# Designing a Minibinder against a Bacillales Phosphopantetheine-Binding Protein

The target is a phosphopantetheine-binding protein from Bacillales, possibly one domain of it.

Target sequence: MNINVMDVLLEIIKKYYKQSSDIEINKNTKIKTLKFDSISFIRIIVEIEERLNIQFDDDFLLIEKYEILGDLEKYVLQKLNDSRT

Starting binder, the first parent sequence: DVGIDRIIIFLERDIAFLKDMKRRNPRRRDREGDAVRRAITEQIPEIARMLRDLIRAELRAARQ

Predicted starting complex, target first:
């Protein structure tokens, strides 16, 4: 399967980003600067889970687990690799 | 009249409340303070899982 996880993450994040400015969001973006509330972040996770057919561990539902968007990408890639079998 | 959106808001408030309690006890170094911090740490992921399950149900219903 040839999926660009960062592109999926960016598409989903744009649905929930509250600011109307056209800032660049990339793997180095600090997640806290996006100012998601707890509901929005969990909604983002659910969309990732449904799009990619994976399930986040309970501790990793918390925004505090991630510093930058690249950390989220790495975790999603790991969960995808775990589900390949 | 409690809808799924209202339940989600209540659970988010529970998470925020627990995080605030954990923050207010950072200097307490006795056995009671440690027990409170441990209980809070164990509850937050469980509540987050409940939120994820409710939000997933909401998402799937909206696709109908």
């Amino acid at each position: 399967m040839n999926i660009n996880v960062m592109d999926v993450l960016l598409e989903i994040i744009k649905k929930y980003y509250k600011q109307s400015s056209d800032i660049e969001i990339n793997k180095n973006t600090k997640i806290k600067t996006l100012k998601f509330d707890s509901i929005s972040f969990i909604r983002i996770i659910v969309e990732i889970e449904e799009r990619l057919n994976i399930q986040f561990d309970d501790d990793f539902l918390l925004i505090e687990k991630y510093e930058i968007l690249g950390d989220l990408e790495k975790y999603v890639l790991q969960k995808l690799n775990d589900s390949r079998t | 009249d409690v809808g799924i959106d209202r339940i989600i808001i209540f659970l988010e408030r529970d998470i925020a409340f627990l995080k605030d309690m954990k923050r207010r006890n950072p200097r307490r170094r006795d056995r009671e303070g440690d027990a409170v911090r441990r209980a809070i740490t164990e509850q937050i992921p469980e509540i987050a899982r409940m939120l994820r399950d409710l939000i997933r149900a909401e998402l799937r219903a909206a696709r109908q």

Every structure and every binding outcome in these notes is computed; none has been measured.

## Step 1: Ala48 to Tyr and Glu58 to Arg

Together, Ala48 to Tyr and Glu58 to Arg appear to have no real effect on predicted binding to the target. Both positions lie on the binder's helix 2. Ala48 packs against target Leu61; Tyr48 also reaches target Ser38, Ile42 and Leu62, and hydrogen-bonds to Ser38. Glu58 forms a salt bridge with target Arg43, which Arg58 cannot do, and binder Glu12 loses its contacts with Ser38. Gains and losses may roughly cancel. The parent sequence stays unchanged.

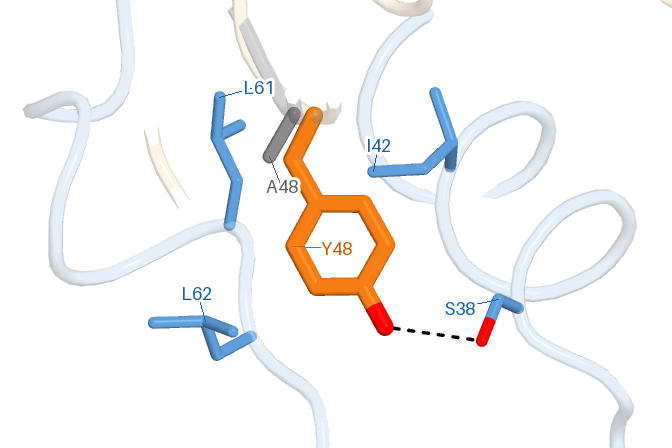
Close-up of Ala48 to Tyr, with the old side chain in gray, the new one in orange, and target residues Ser38, Ile42, Leu61 and Leu62 in blue. Each close-up shows one of several predicted models, with close polar atoms joined by dashes; the discussion ignores those that don't recur across predictions.

## Step 2: Arg49 to Val

The Arg49 to Val variant is predicted to engage the target about as strongly as the parent sequence does. On helix 2, Arg49 packs on target Asp58 and pairs with its negative charge. Val49 gives up that salt bridge but still touches Asp58 and adds contact with target Leu61. A new nonpolar contact plausibly makes up for the lost charge pair. The parent sequence stays as it is.

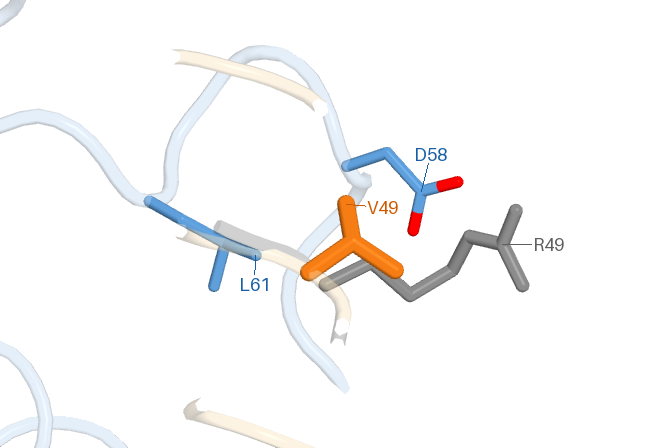
Close-up of Arg49 to Val, with target residues Asp58 and Leu61.

## Step 3: Glu12 to Met, Ile44 to Leu and Arg56 to Asn

Consider Glu12 to Met, Ile44 to Leu and Arg56 to Asn together, a combination predicted to worsen binding. In the parent sequence, Glu12 on helix 1 contacts target Ser38 and Ile39, though it sits near the like-charged Asp37. On helix 2, Ile44 packs on target Leu62, while Arg56 packs on Val46 and bridges Glu49 and Glu50. The model cannot place this variant reliably, so its new contacts cannot be read. Asn56 has no charge to offer the two glutamates, which may contribute, but the three changes are not separated. None is kept.

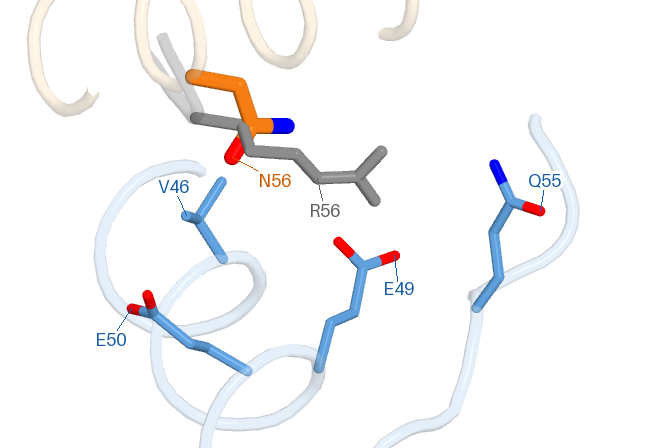
Close-up of Arg56 to Asn, with target residues Val46, Glu49, Glu50 and Gln55.

## Step 4: Ala16 to Arg and Ile55 to Tyr

Of the two, the parent sequence and the variant with Ala16 to Arg and Ile55 to Tyr, the better predicted binder is the variant. On helix 1, Ala16 has no steady target contact, whereas Arg16 forms a salt bridge with target Asp37. On helix 2, Tyr55 keeps the packing of Ile55 on target Ile42, Arg43 and Val46. The new charge pair may help, though the larger aromatic ring could matter too, and nothing here tells them apart. Both changes carry forward into a new parent sequence.

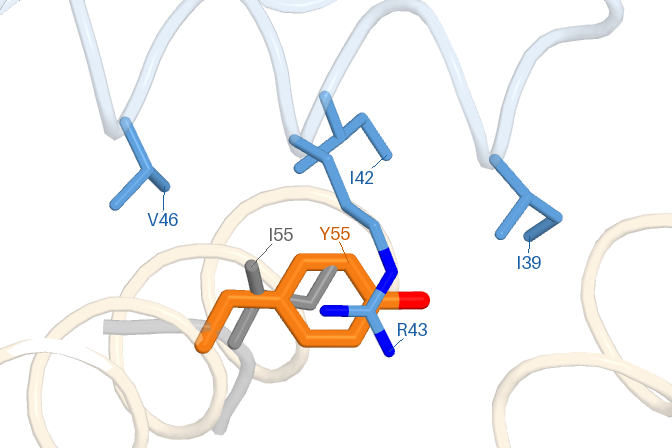
Close-up of Ile55 to Tyr, with target residues Ile39, Ile42, Arg43 and Val46.

## Step 5: Arg16 to Thr, Tyr55 to Gln and Arg60 to Lys

The binder bearing Arg16 to Thr, Tyr55 to Gln and Arg60 to Lys is predicted to stick to the target far worse than the parent sequence. Thr16 loses the salt bridge with target Asp37. Gln55 hydrogen-bonds to the backbone of target Arg43 but no longer packs on Ile42 or Val46. Lys60 only grazes target Glu50, which Arg60 both packs on and pairs with. A polar side chain at 55 probably suits its nonpolar neighbors poorly, but the blame may be shared. The parent sequence stands.

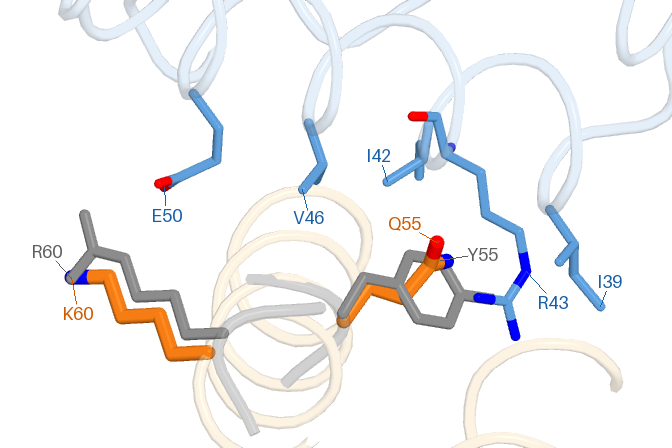
Close-up of Tyr55 to Gln and Arg60 to Lys, with target residues Ile39, Ile42, Arg43, Val46 and Glu50.

## Step 6: Arg56 to Pro and Glu58 to Asp

Entry for the Arg56 to Pro and Glu58 to Asp variant. Predicted verdict: severely impaired binder. Arg56 pairs with target Glu49 and Glu50, and Glu58 pairs with target Arg43. The variant has no dependable modelled placement, so its own contacts are unknown. Proline generally disrupts a helix and here also removes a positive charge; either could plausibly hurt. Asp58 keeps its negative charge on a shorter side chain, and its separate effect is untested. The parent sequence stays.

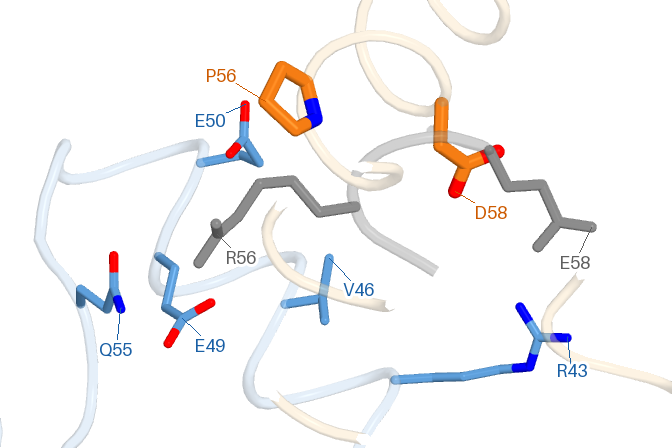
Close-up of Arg56 to Pro and Glu58 to Asp, the variant laid onto the earlier design's pose, with target residues Arg43, Val46, Glu49, Glu50 and Gln55.

## Step 7: Lys19 to Gln, Leu51 to Lys and Arg63 to His

Together, Lys19 to Gln, Leu51 to Lys and Arg63 to His appear to impair predicted binding to the target. On helix 1, Lys19 contacts target Ser38 and bridges Glu64; Gln19 keeps only a hydrogen bond to Glu64. On helix 2, Lys51 still packs on target Ile42, as Leu51 does, while His63 loses Arg63's salt bridge with Glu50. Binder Asp5 gains a bridge to target Arg43, but Arg16 loses its bridge to Asp37. Weaker charge pairing may explain the result. None of the three is kept.

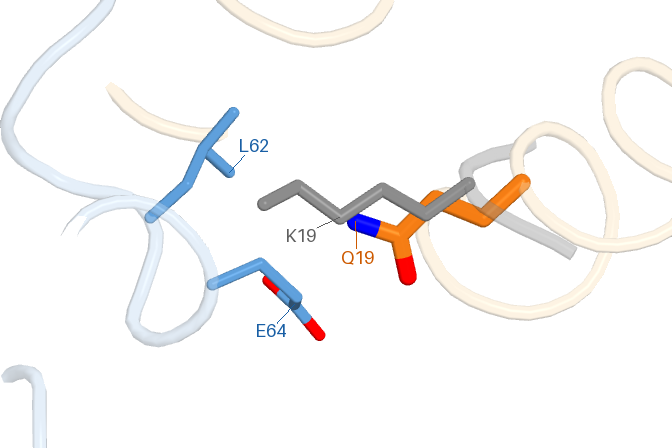
Close-up of Lys19 to Gln, the old binder laid onto the new pose, with target residues Leu62 and Glu64.

## Step 8: Glu12 to Phe, Tyr55 to Asn and Leu59 to Ile

The variant with Glu12 to Phe, Tyr55 to Asn and Leu59 to Ile is predicted to engage the target far less strongly than the parent sequence does. Glu12 packs on target Ile39, Tyr55 on Ile42, Arg43 and Val46, and Leu59 on Glu50. The variant's placement is too uncertain to show what replaces these contacts. Asn55 is small and polar, a likely poor match for Ile42 and Val46, yet the other changes could also be at fault. The parent sequence remains.

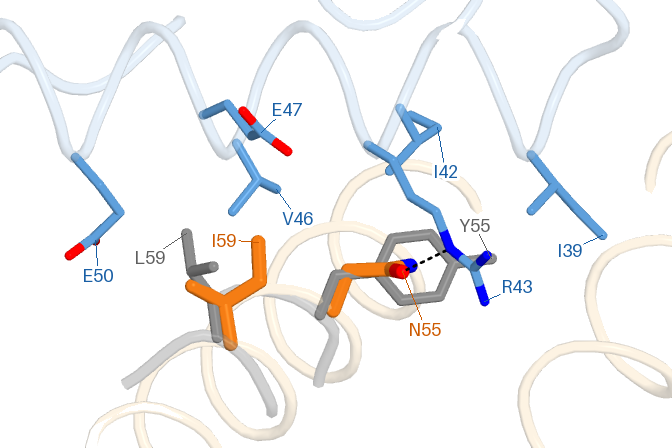
Close-up of Tyr55 to Asn and Leu59 to Ile, with target residues Ile39, Ile42, Arg43, Val46, Glu47 and Glu50.

## Step 9: Arg49 to Val

Consider Arg49 to Val again, now on the newer parent sequence, where it is predicted to leave binding about where it was. As before, Val49 swaps the salt bridge with target Asp58 for packing on Asp58 and Leu61. On helix 1, Ile15 and Arg16 now pack on target Ile39, while Arg16 loses its bridge to Asp37. Once more, nonpolar contact may compensate for lost charge pairing. The change is not carried forward.

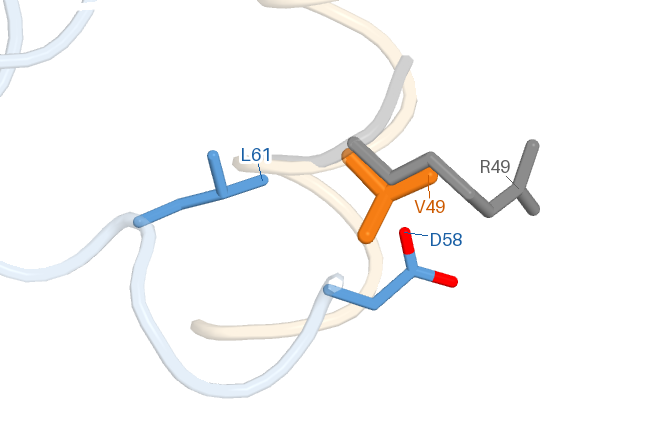
Close-up of Arg49 to Val, with target residues Asp58 and Leu61.

## Step 10: Lys19 to Gln, Leu51 to Phe and Leu59 to Trp

Of the two, the parent sequence and the variant with Lys19 to Gln, Leu51 to Phe and Leu59 to Trp, the better predicted binder is the parent sequence, by a wide margin. Gln19 keeps a hydrogen bond to target Ser38 but loses the bridge to Glu64. Phe51 extends its packing from target Ile42 to Ile39 and Arg43, and Trp59 adds Glu47 to Glu50. Meanwhile, Tyr55 loses Ile42 and Glu58 loses its bridge to Arg43. The bulkier side chains may disturb their neighbors, though no single change can be blamed.

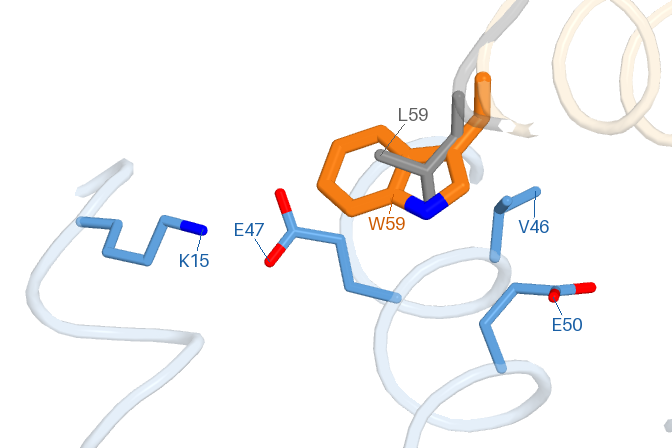
Close-up of Leu59 to Trp, with target residues Lys15, Val46, Glu47 and Glu50.

## Step 11: Tyr55 to Phe

The binder bearing Tyr55 to Phe is predicted to stick to the target worse than the parent sequence. This change stands alone and removes only the tyrosine's hydroxyl. Phe55 still packs on target Ile42, Arg43 and Val46, and even adds Ile39; elsewhere, Lys19 stops packing on Ser38. The contacts at position 55 do not explain the drop. Tyrosine stays in the parent sequence.

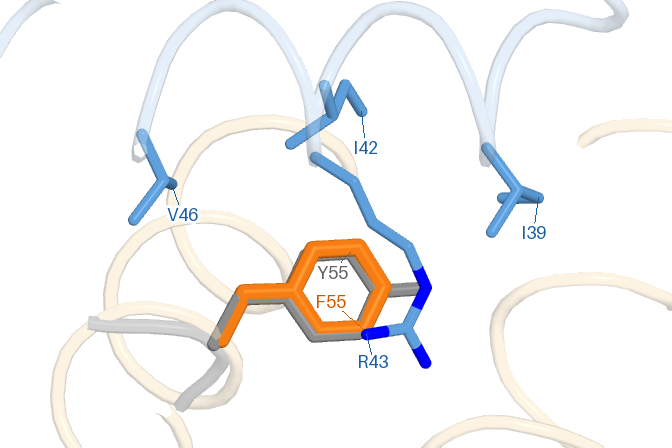
Close-up of Tyr55 to Phe, with target residues Ile39, Ile42, Arg43 and Val46.

## Step 12: Leu51 to Ala and Arg52 to Tyr

Entry for the Leu51 to Ala and Arg52 to Tyr variant. Predicted verdict: severely impaired binder. Leu51 packs on target Ile42. Its neighbor Arg52 packs on Val46, Glu49, Gln55 and Leu61, bridges Glu49 and Asp58, and hydrogen-bonds to the backbone of Phe56. The variant cannot be placed with confidence. Tyrosine lacks the positive charge that answers Glu49 and Asp58, a probable cost, while Ala51 may add its own. The parent sequence stands.

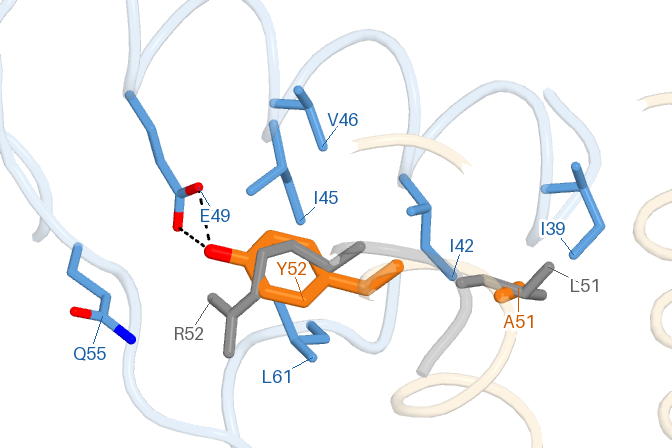
Close-up of Arg52 to Tyr and Leu51 to Ala, with target residues Ile39, Ile42, Ile45, Val46, Glu49, Gln55 and Leu61.

## Step 13: Arg52 to Asn and Arg56 to Ile

Together, Arg52 to Asn and Arg56 to Ile appear to impair predicted binding to the target severely. Arg52 bridges target Glu49 and Asp58, and Arg56 bridges Glu49 and Glu50. Again, the model offers no reliable placement. Two positive charges facing an acidic patch disappear at once, which likely hurts, but the pair cannot be split. Both arginines stay.

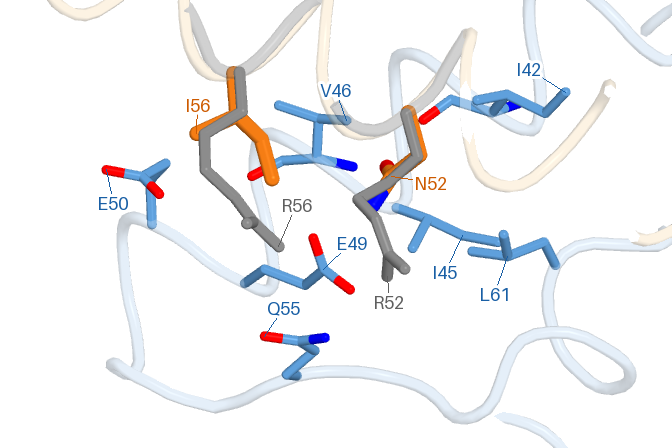
Close-up of Arg52 to Asn and Arg56 to Ile, the variant laid onto the earlier design's pose, with target residues Ile42, Ile45, Val46, Glu49, Glu50, Gln55 and Leu61.

## Step 14: Leu59 to Gln

The Leu59 to Gln variant is predicted to engage the target about as strongly as the parent sequence does. Leu59 packs on target Glu50; Gln59 makes only faint contact with Val46, Glu47 and Glu50. Nearby, Arg56 shifts its packing from Glu50 to Val46 and Glu49. Leu59 probably contributes little through its nonpolar character, since its partner is charged. The parent sequence keeps leucine.

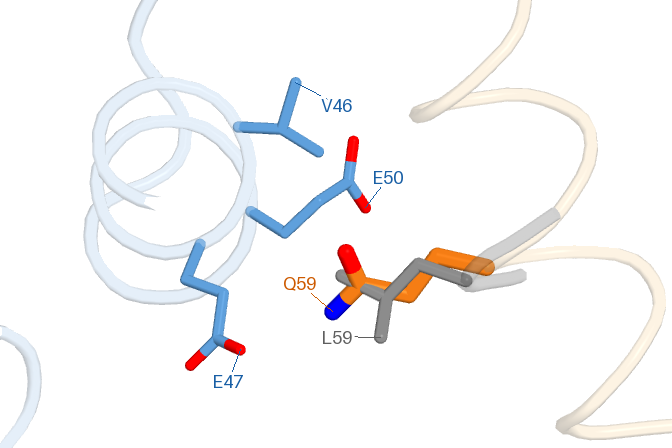
Close-up of Leu59 to Gln, with target residues Val46, Glu47 and Glu50.

## Step 15: Pro45 to Ile

Consider Pro45 to Ile, a single change predicted to improve binding. On helix 2, Pro45 makes only slight contact with target Asp58, Asp59 and Leu62. Ile45 packs firmly on all three. Its larger nonpolar side chain probably covers Leu62 better. Ile45 joins the parent sequence.

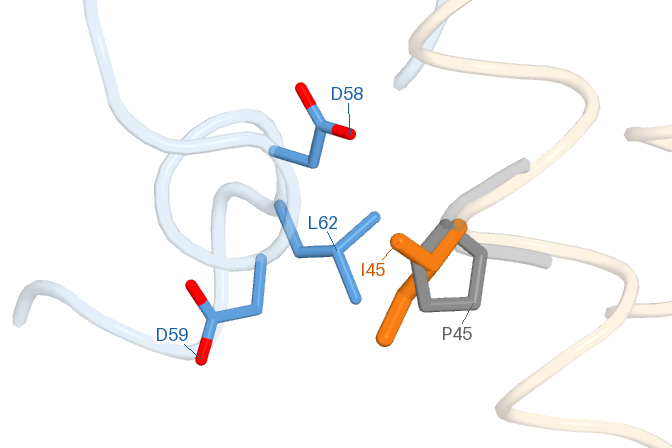
Close-up of Pro45 to Ile, with target residues Asp58, Asp59 and Leu62.

## Step 16: Lys19 to Glu, Arg49 to Val and Glu58 to Arg

Of the two, the parent sequence and the variant with Lys19 to Glu, Arg49 to Val and Glu58 to Arg, the better predicted binder is the variant. Glu19 keeps Lys19's contacts with target Ser38 but drops the bridge to Glu64, which binder Lys22 takes over. Val49 keeps packing on Asp58 without the salt bridge. Arg58 sits near the like-charged target Arg43, an apparent drawback. Ile15 and Arg16 now pack on Ile39. The contacts do not clearly explain the gain, and it belongs to the set. All three changes carry forward.

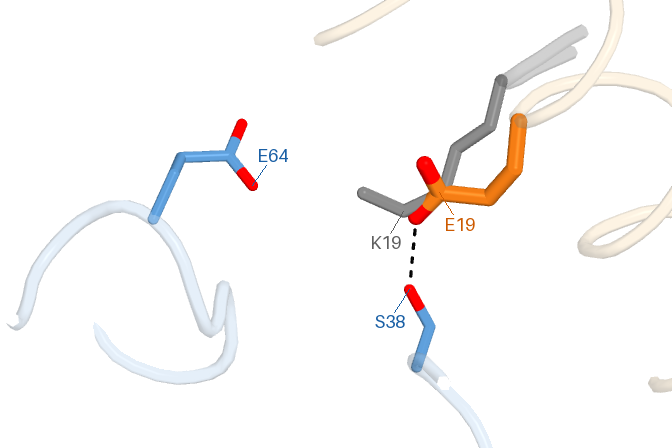
Close-up of Lys19 to Glu, with target residues Ser38 and Glu64.

## The Overall Best

The design from Step 16 is the overall best, predicted to bind far better than the starting binder. It carries Arg16, Glu19, Ile45, Val49, Tyr55 and Arg58.

Final binder sequence: DVGIDRIIIFLERDIRFLEDMKRRNPRRRDREGDAVRRAITEQIIEIAVMLRDLYRARLRAARQ

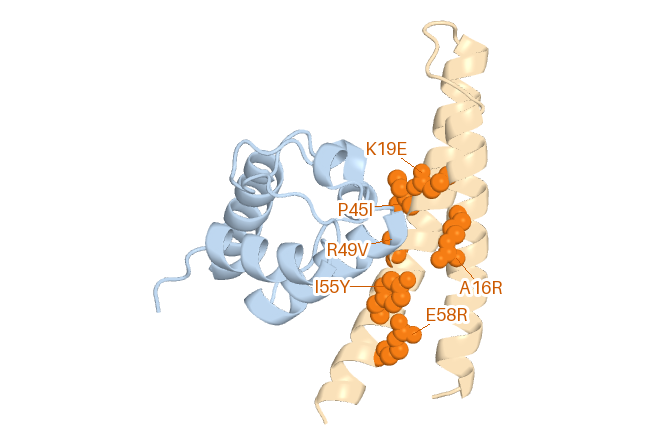
The whole final complex, with the target in pale blue, the binder in pale orange, and side chains that differ from the start as orange spheres.

## What This Target Wants from a Binder

Helix 2 carries most of the modelled interface. The predictions favor arginine at 52 and 56, facing target Glu49, Glu50 and Asp58. Every uncharged replacement tried there falls in a losing combination, so removing these charges looks risky, though neither position is tested alone. Arg60 also pairs with Glu50 and seems worth keeping.

Between these charges, the target offers nonpolar surface. Isoleucine at 45 is the clearest gain, because it is tested alone. Tyrosine is favored at 55: phenylalanine alone does worse, and glutamine and asparagine appear only in much weaker combinations. Leucine at 51 is a sensible default against target Ile42, since lysine, phenylalanine and alanine all appear in losing sets, never alone.

Other positions look more forgiving. Valine replaces arginine at 49 twice with little predicted effect, and glutamine does the same once for leucine at 59. On helix 1, glutamate at 19 belongs to a winning set and glutamine to two losing ones, but neither is isolated. The predictions therefore favor keeping the arginines that face the acidic patch, filling the nonpolar surface with well-sized side chains, and avoiding proline or small polar residues in the middle of helix 2.